# Nanobody recognition of Chlamydiota phosphopantetheine adenylyltransferase

The nanobody covered a largely helical surface of phosphopantetheine adenylyltransferase from Chlamydiota, where nonpolar side chains lay among glutamates, lysines and arginines, next to a short stretch of strand. All structures and binding effects described here were computed, so they are plausible estimates and not measurements.

Target sequence: MTRIGLFAGTFDPPSLGHLDVIKRAKIFCNRLIIAVAVGHPGRKSSSLFSIEERKEMLLLATRAVAHVEIESFDGLVVDFAKKKGASFLVRGLRAFSDFESESQMALANRRLSGIETLFLMATEPHTQISSTLIREIAHFGGSLKEFVPQEIEPLIRRKITRAS

Starting nanobody: EVQLLESGGGEVQPGGSLRLSCAASGFTISDSWAHWYRQAPGKQREWVSTILRDGDTFYASSVKGRFTISRDNAKNTLYLQMSSLRAEDTAVYYCAKSVKLKDTGPYKHYWGQGTLVTVKP

A model of the two together, with the target as the first chain:
């Protein structure tokens, strides 16, 4: 029986925290779809990378992980998950404080679609990785080695340098 | 239909130079990112270099300053100019291309079959 997991997020940029979740989610599925969210209703236009750039970086970062597919979607994650035949959604949790909001979303998604959510707790050292932290470290010339995959580090650094 | 074909590998002395080519057919080499990877015996395939749609180039720290990625859009060909070659550069070199196909499903990497570069000790 083929089990398809779906890991949705913004991935702006992809991080070692995302990669950790991806690798560990593969324990539970034969195929994993990494779904880059296109729409941000009510969000400020503060994205660092375009959707195409994010997909390219994810593809570069995950090339050693078998049976991973990268797509983008607009609209509800559960509608996309049903379209792709996903058996479950994947979410990473960095801390217990995230659990309330993540569980509310997981319950809503189940009611809308019948699709369950698998939560994976962040492992150290990944509990502190965020796009804000990555941008700050790059801005001050610090090493990104512990925060982003090596293949995409120079792209992130150049993007932040040009934006400043 | 989609094909990447590497050439230009061979044996070379330390300090020497080689130019690898990757001819593309079935898509346009410049319509997305293109990459070189390499795999030494007994090791995982490692990233070497990337060229973006706009022509920006990026390199792994182990090859920066010695290798140059480029492309010729008229010939639909990706290149890797290697100089100051060392024994640790011995590997099978692969080109890879992400393809943005109209109206298709997942975003995919397409890989060439590889070309062997041997730097004699």
């Amino acid at each position: 029986m083929t089990r398809i997991g779906l890991f949705a997020g913004t991935f702006d940029p992809p991080s070692l925290g995302h990669l950790d979740v991806i690798k560990r989610a593969k324990i539970f599925c034969n195929r994993l779809i990494i779904a880059v969210a296109v729409g941000h209703p009510g969000r400020k236009s503060s994205s660092l990378f375009s959707i195409e750039e994010r997909k390219e970086m994810l593809l570069l970062a995950t090339r050693a992980v078998a049976h991973v597919e990268i797509e983008s979607f607009d609209g509800l994650v559960v509608d996309f998950a049903k379209k792709k035949g996903a058996s479950f959604l994947v979410r990473g949790l960095r801390a217990f404080s995230d659990f309330e909001s993540e569980s509310q979303m997981a319950l809503a998604n189940r009611r809308l679609s019948g699709i369950e959510t698998l939560f994976l707790m962040a492992t150290e050292p990944h509990t502190q990785i965020s796009s804000t932290l990555i941008r700050e470290i790059a801005h001050f010339g610090g090493s990104l080695k512990e925060f982003v995959p090596q293949e995409i580090e120079p792209l992130i650094r150049r993007k932040i340098t040009r934006a400043s | 239909e989609v094909q990447l074909l590497e050439s230009g590998g061979g044996e070379v002395q330390p300090g020497g130079s080689l130019r690898l080519s990757c001819a593309a057919s079935g898509f346009t080499i410049s319509d997305s990112w293109a990459h070189w990877y390499r795999q030494a015996p007994g090791k995982q395939r490692e990233w070497v270099s990337t060229i973006l749609r706009d022509g920006d180039t990026f390199y792994a720290s182990s090859v920066k300053g010695r290798f140059t990625i480029s492309r010729d859009n008229a010939k639909n060909t990706l290149y890797l100019q290697m100089s100051s070659l060392r024994a640790e550069d011995t590997a099978v070199y692969y080109c890879a291309k992400s393809v943005k196909l109209k109206d298709t499903g997942p975003y995919k990497h397409y890989w060439g079959q590889g070309t062997l570069v041997t730097v004699k000790p």

Residues are numbered sequentially along each chain, not by an antibody scheme. Each step made substitutions in the baseline, the best nanobody up to that point, and was compared with it.

## 1. p.Trp33Val and p.His109Ile

Binder Trp33, in CDR1, lay against target Glu53, Glu56, Met57 and Leu155, with a backbone hydrogen bond to Glu56. In CDR3, His109 touched target Leu59. The pair was predicted to weaken binding greatly and was dropped. No reliable complex emerged. Valine probably covered too little of the tryptophan's footprint, although the two effects were not separated.

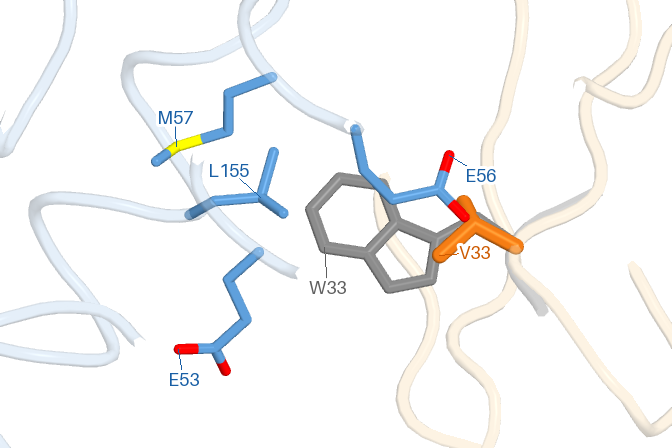
The p.Trp33Val variant laid onto the baseline pose, with the old side chain gray, the new one orange, and target Glu53, Glu56, Met57 and Leu155 blue. Dashes in these pictures mark polar contacts in a single prediction; the description keeps to bonds found in a majority of the models.

## 2. p.Phe58Gln and p.Ser98Thr

In CDR2, Phe58 rested on target Pro154, Leu155 and Arg158, while Ser98 of CDR3 hydrogen-bonded to target Glu56. The result was a large predicted loss, and the baseline stood. The variant's placement was uncertain. Loss of the aromatic ring, crowding by threonine's methyl group, or both could have been responsible.

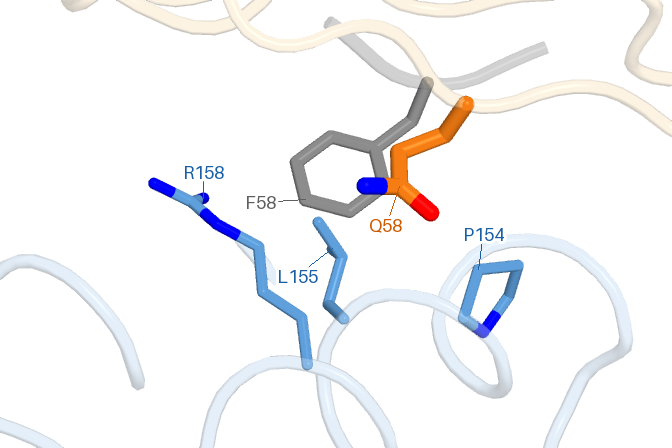
The p.Phe58Gln substitution beside target Pro154, Leu155 and Arg158.

## 3. p.Ser32Gln and p.Asp56Ile

Ser32 of CDR1 only grazed target Glu56, whereas Asp56 of CDR2 formed salt bridges with target Arg158 and Arg162. The combination was computed to be highly unfavorable and was discarded. It gave no dependable binding geometry. Isoleucine cannot pair with arginine's charge, but the larger residue at position 32 may also have contributed.

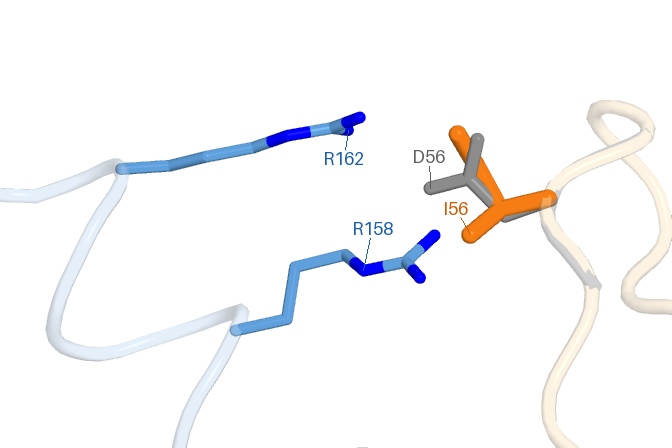
The p.Asp56Ile substitution, overlaid on the baseline pose, with target Arg158 and Arg162.

## 4. p.Ser32Leu

Binder Ser32, at the fringe of target Glu56, was next replaced alone. Predicted affinity decreased sharply, so serine stayed. The new contacts could not be assigned, but a bulky nonpolar group plausibly fitted poorly beside this acidic patch.

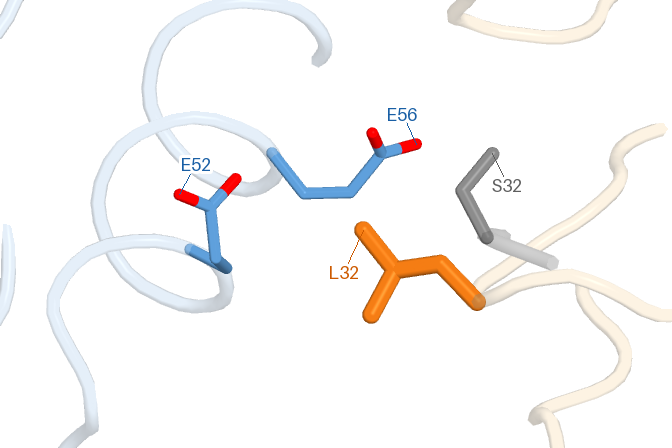
The p.Ser32Leu substitution near target Glu52 and Glu56.

## 5. p.Ser32His

Histidine replaced the same serine, which had brushed target Glu56. This was predicted to be damaging, though less so than leucine, and was not kept. The bound arrangement was again unclear. The position appeared to prefer a small residue, with histidine's polarity perhaps softening the penalty for its size.

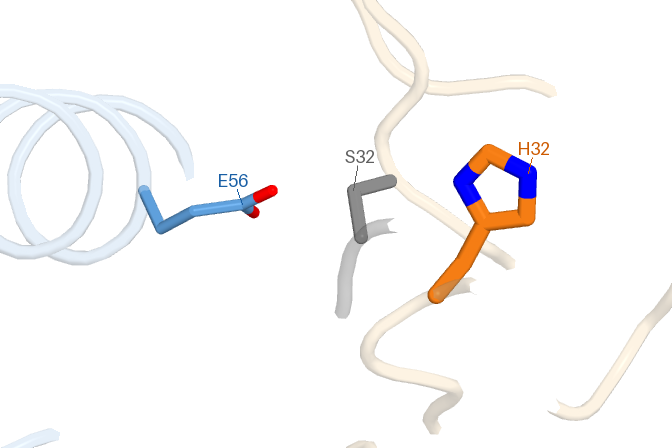
The p.Ser32His substitution next to target Glu56.

## 6. p.Asp56Gln

Binder Asp56, the partner of target Arg158 and Arg162, became a neutral amide. The substitution was predicted to weaken binding severely, and aspartate was retained. No trustworthy pose was obtained. Since polar glutamine fared badly even alone, and isoleucine was also uncharged, the arginines probably required a negative partner.

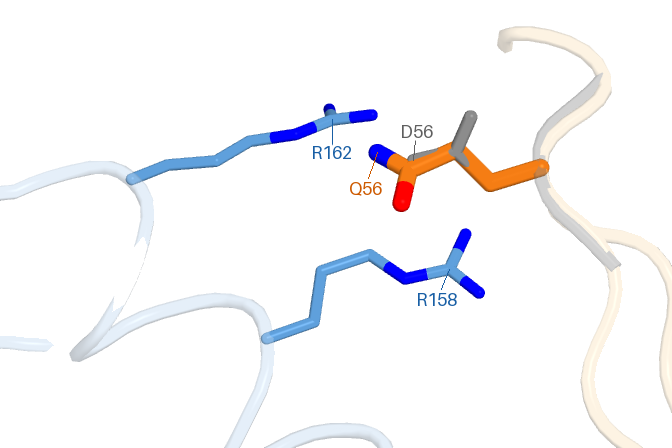
The p.Asp56Gln variant superposed on the baseline pose, with target Arg158 and Arg162.

## 7. p.Arg53Asn and p.Lys108Leu

Arg53 of CDR2 made a salt bridge with target Glu52, and Lys108 of CDR3 had a glancing contact with target Leu59. A large predicted loss followed, and neither substitution was carried forward. The interface was left undefined. Removing positive charge near an acidic helix may have mattered, but neither position could be blamed individually.

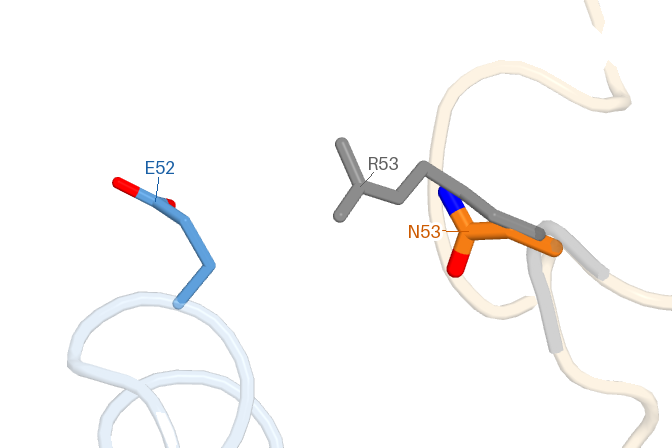
The p.Arg53Asn substitution with target Glu52.

## 8. p.Trp33Met

Methionine replaced binder Trp33, which spanned target Glu53, Glu56, Met57 and Leu155. This was computed to be strongly unfavorable, leaving the baseline unchanged. Although no reliable structure resulted, the step isolated position 33. Hydrophobicity seemed insufficient there without the broad, rigid indole ring.

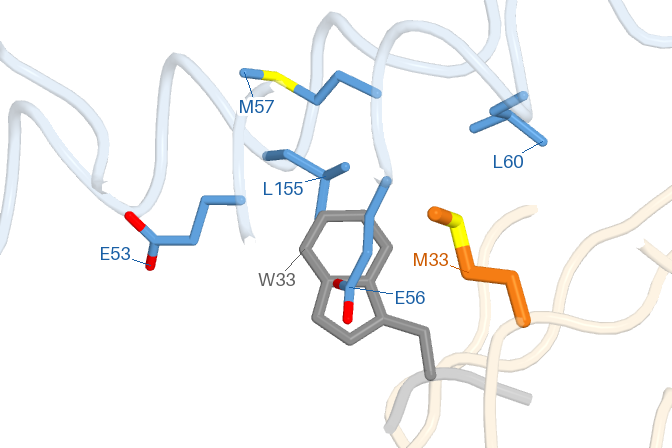
The p.Trp33Met substitution among target Glu53, Glu56, Met57, Leu60 and Leu155.

## 9. p.Trp33His and p.His109Val

This step altered binder Trp33, on the patch around target Met57, and binder His109, on target Leu59. Predicted affinity decreased steeply, and the pair was set aside. The nanobody could not be placed with confidence. A smaller aromatic ring was probably no replacement for indole, though valine's share remained unknown.

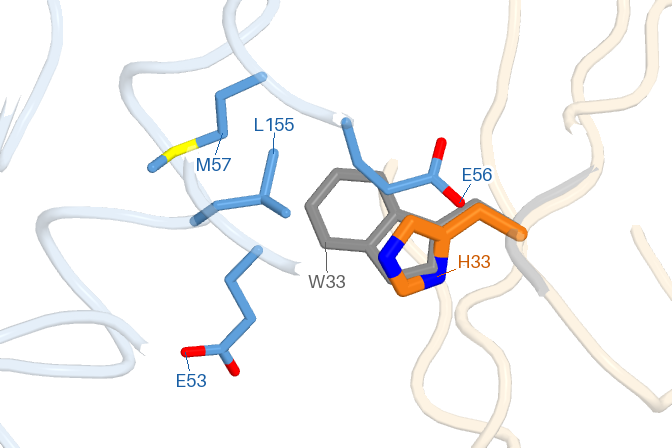
The p.Trp33His substitution, laid onto the baseline pose, with target Glu53, Glu56, Met57 and Leu155.

## 10. p.Trp33Lys and p.Ser98Val

Both binder residues had engaged target Glu56, Trp33 through packing and a backbone hydrogen bond, and Ser98 through a hydrogen bond. Their replacement was predicted to be highly damaging and was not adopted. No credible contacts could be read. Lysine's charge presumably did not compensate for the missing ring, and valine lacked serine's hydroxyl group; either could have dominated.

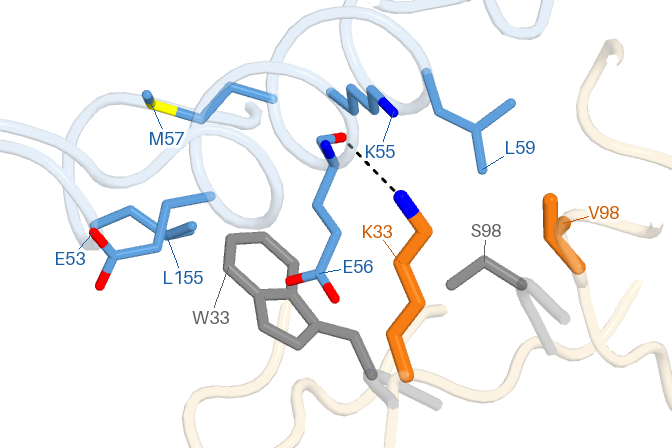
The p.Trp33Lys and p.Ser98Val substitutions with target Glu53, Lys55, Glu56, Met57, Leu59 and Leu155.

## 11. p.Pro106Met

Pro106 of CDR3 sat against Glu69 and Glu71 on the target's strand. Methionine was predicted to be tolerated, with essentially no change, so proline remained. The new side chain touched only target Glu69, while binder Trp47 gained contact with target Pro154. Proline's ring thus seemed dispensable, but another nonpolar residue offered the glutamates little.

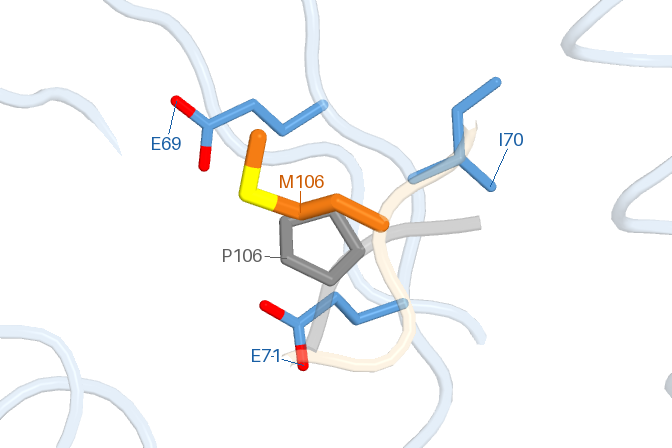
The p.Pro106Met substitution alongside target Glu69, Ile70 and Glu71.

## 12. p.Pro106Lys

Lysine took the place of the same proline over target Glu69 and Glu71. It was predicted to strengthen binding, and this variant became the baseline. Binder Lys106 packed against both glutamates and formed a salt bridge with Glu69. That attraction likely outweighed its closeness to the positive charge of target Arg31.

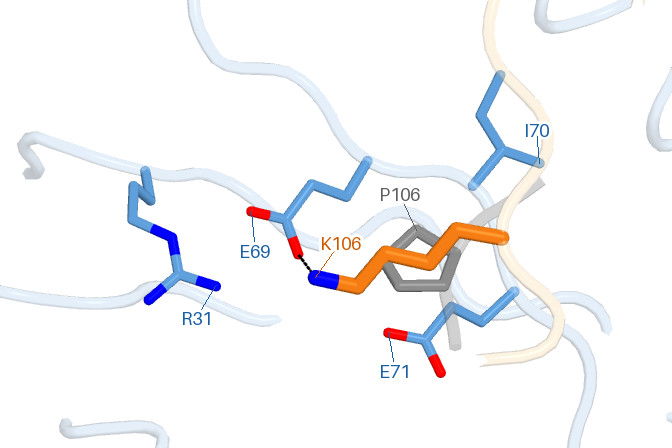
The p.Pro106Lys substitution with target Arg31, Glu69, Ile70 and Glu71.

## 13. p.Arg53Thr and p.His109Leu

In this baseline, binder Arg53 no longer had a consistent target contact, while binder His109 still met target Leu59. Together the substitutions brought a large predicted gain, and both were carried forward. Binder Thr53 found no steady partner, Leu109 rested on target Leu59, and binder Trp33 additionally reached target Leu60. A better nonpolar match at position 109 was a plausible cause, but threonine's contribution could not be excluded.

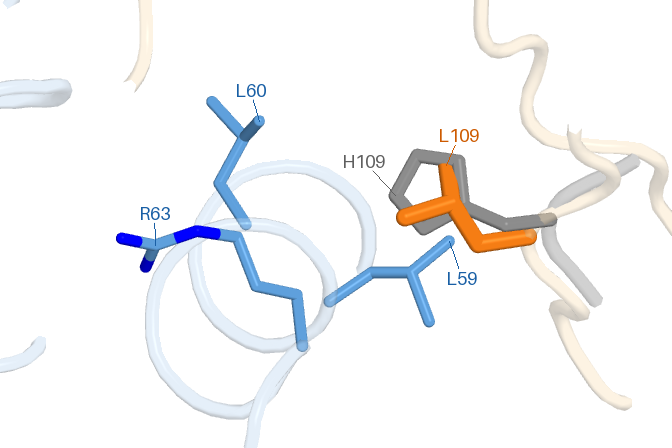
The p.His109Leu substitution near target Leu59, Leu60 and Arg63.

## 14. p.Gly105Met and p.Tyr107Glu

In CDR3, Gly105 made a backbone hydrogen bond to target Lys55. Binder Tyr107 lay against target Glu52, Lys55 and Glu56, hydrogen-bonded to Glu52, and paired backbone to backbone with target Ile70. The combination was computed to be unfavorable and was dropped.

Binder Met105 kept the backbone bond and touched target Ser72. Binder Glu107 retained only the packing against target Lys55 and brought its charge near target Glu56, while binder Leu109 lost contact with target Leu59. Lost aromatic packing and repulsion offered a likely explanation, although methionine was not tested alone.

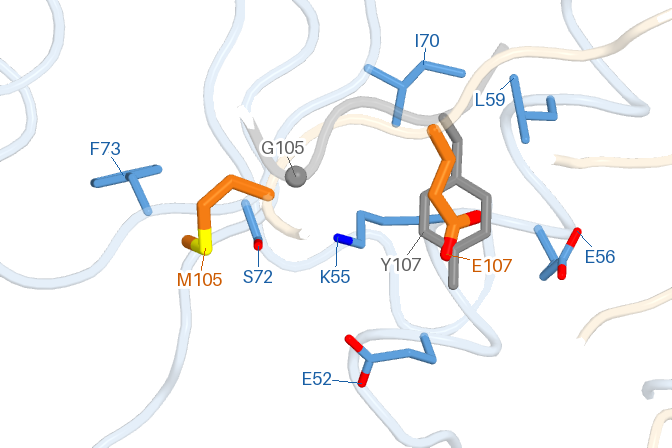
The p.Tyr107Glu and p.Gly105Met substitutions with target Glu52, Lys55, Glu56, Leu59, Ile70, Ser72 and Phe73.

## 15. p.Lys106Ser

Binder Lys106 formed a salt bridge with target Glu69 and touched Glu71, but also lay near target Arg31 and Lys84. Serine was predicted to be advantageous and entered the baseline. It hydrogen-bonded to the backbone of target Ile70, and binder Thr104 gained contact with target Glu71. Binder Tyr37 and Tyr107 ceased packing against target Leu60 and Glu52, respectively. A short polar group probably engaged the strand while avoiding the repulsion that accompanied lysine.

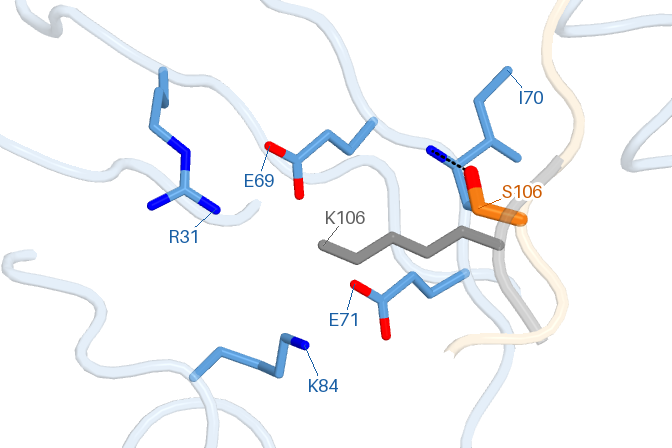
The p.Lys106Ser substitution with target Arg31, Glu69, Ile70, Glu71 and Lys84.

## The resulting nanobody

The best design carried p.Arg53Thr, p.Pro106Ser and p.His109Leu. It showed a large predicted gain over the start, with a confidently modelled interface.

Final sequence: EVQLLESGGGEVQPGGSLRLSCAASGFTISDSWAHWYRQAPGKQREWVSTILTDGDTFYASSVKGRFTISRDNAKNTLYLQMSSLRAEDTAVYYCAKSVKLKDTGSYKLYWGQGTLVTVKP

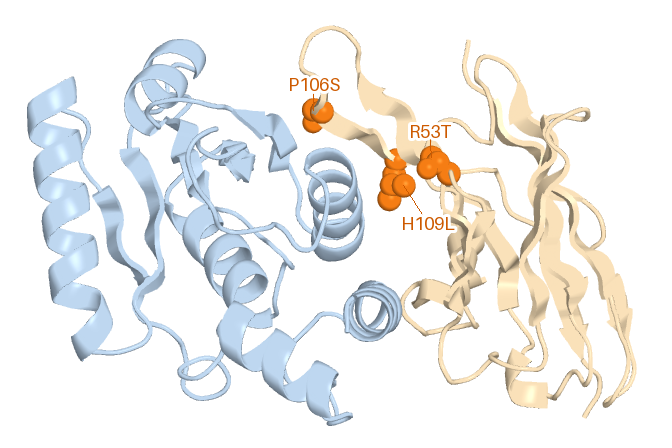
The final complex, with the target pale blue, the binder pale orange, and side chains differing from the start as orange spheres.

## What the target asked of a binder

The predictions favored broad aromatic side chains over the helices: binder Trp33 on the patch around target Met57, Leu60 and Leu155 and, judging only from paired substitutions, binder Phe58 and Tyr107. They also favored a negative charge at binder position 56, facing target Arg158 and Arg162.

Small polar residues suited binder positions 32 and 106, and possibly 98, which bonded to target Glu56. Leucine at binder position 109, against target Leu59, was favored in combination with threonine at 53.

The predictions argued against replacing binder Trp33 with smaller side chains, neutralizing binder Asp56 or enlarging binder Ser32. More tentatively, they discouraged an acidic group beside target Glu56, and preferred a neutral hydrogen-bonding residue to a positive one near target Arg31 and Lys84.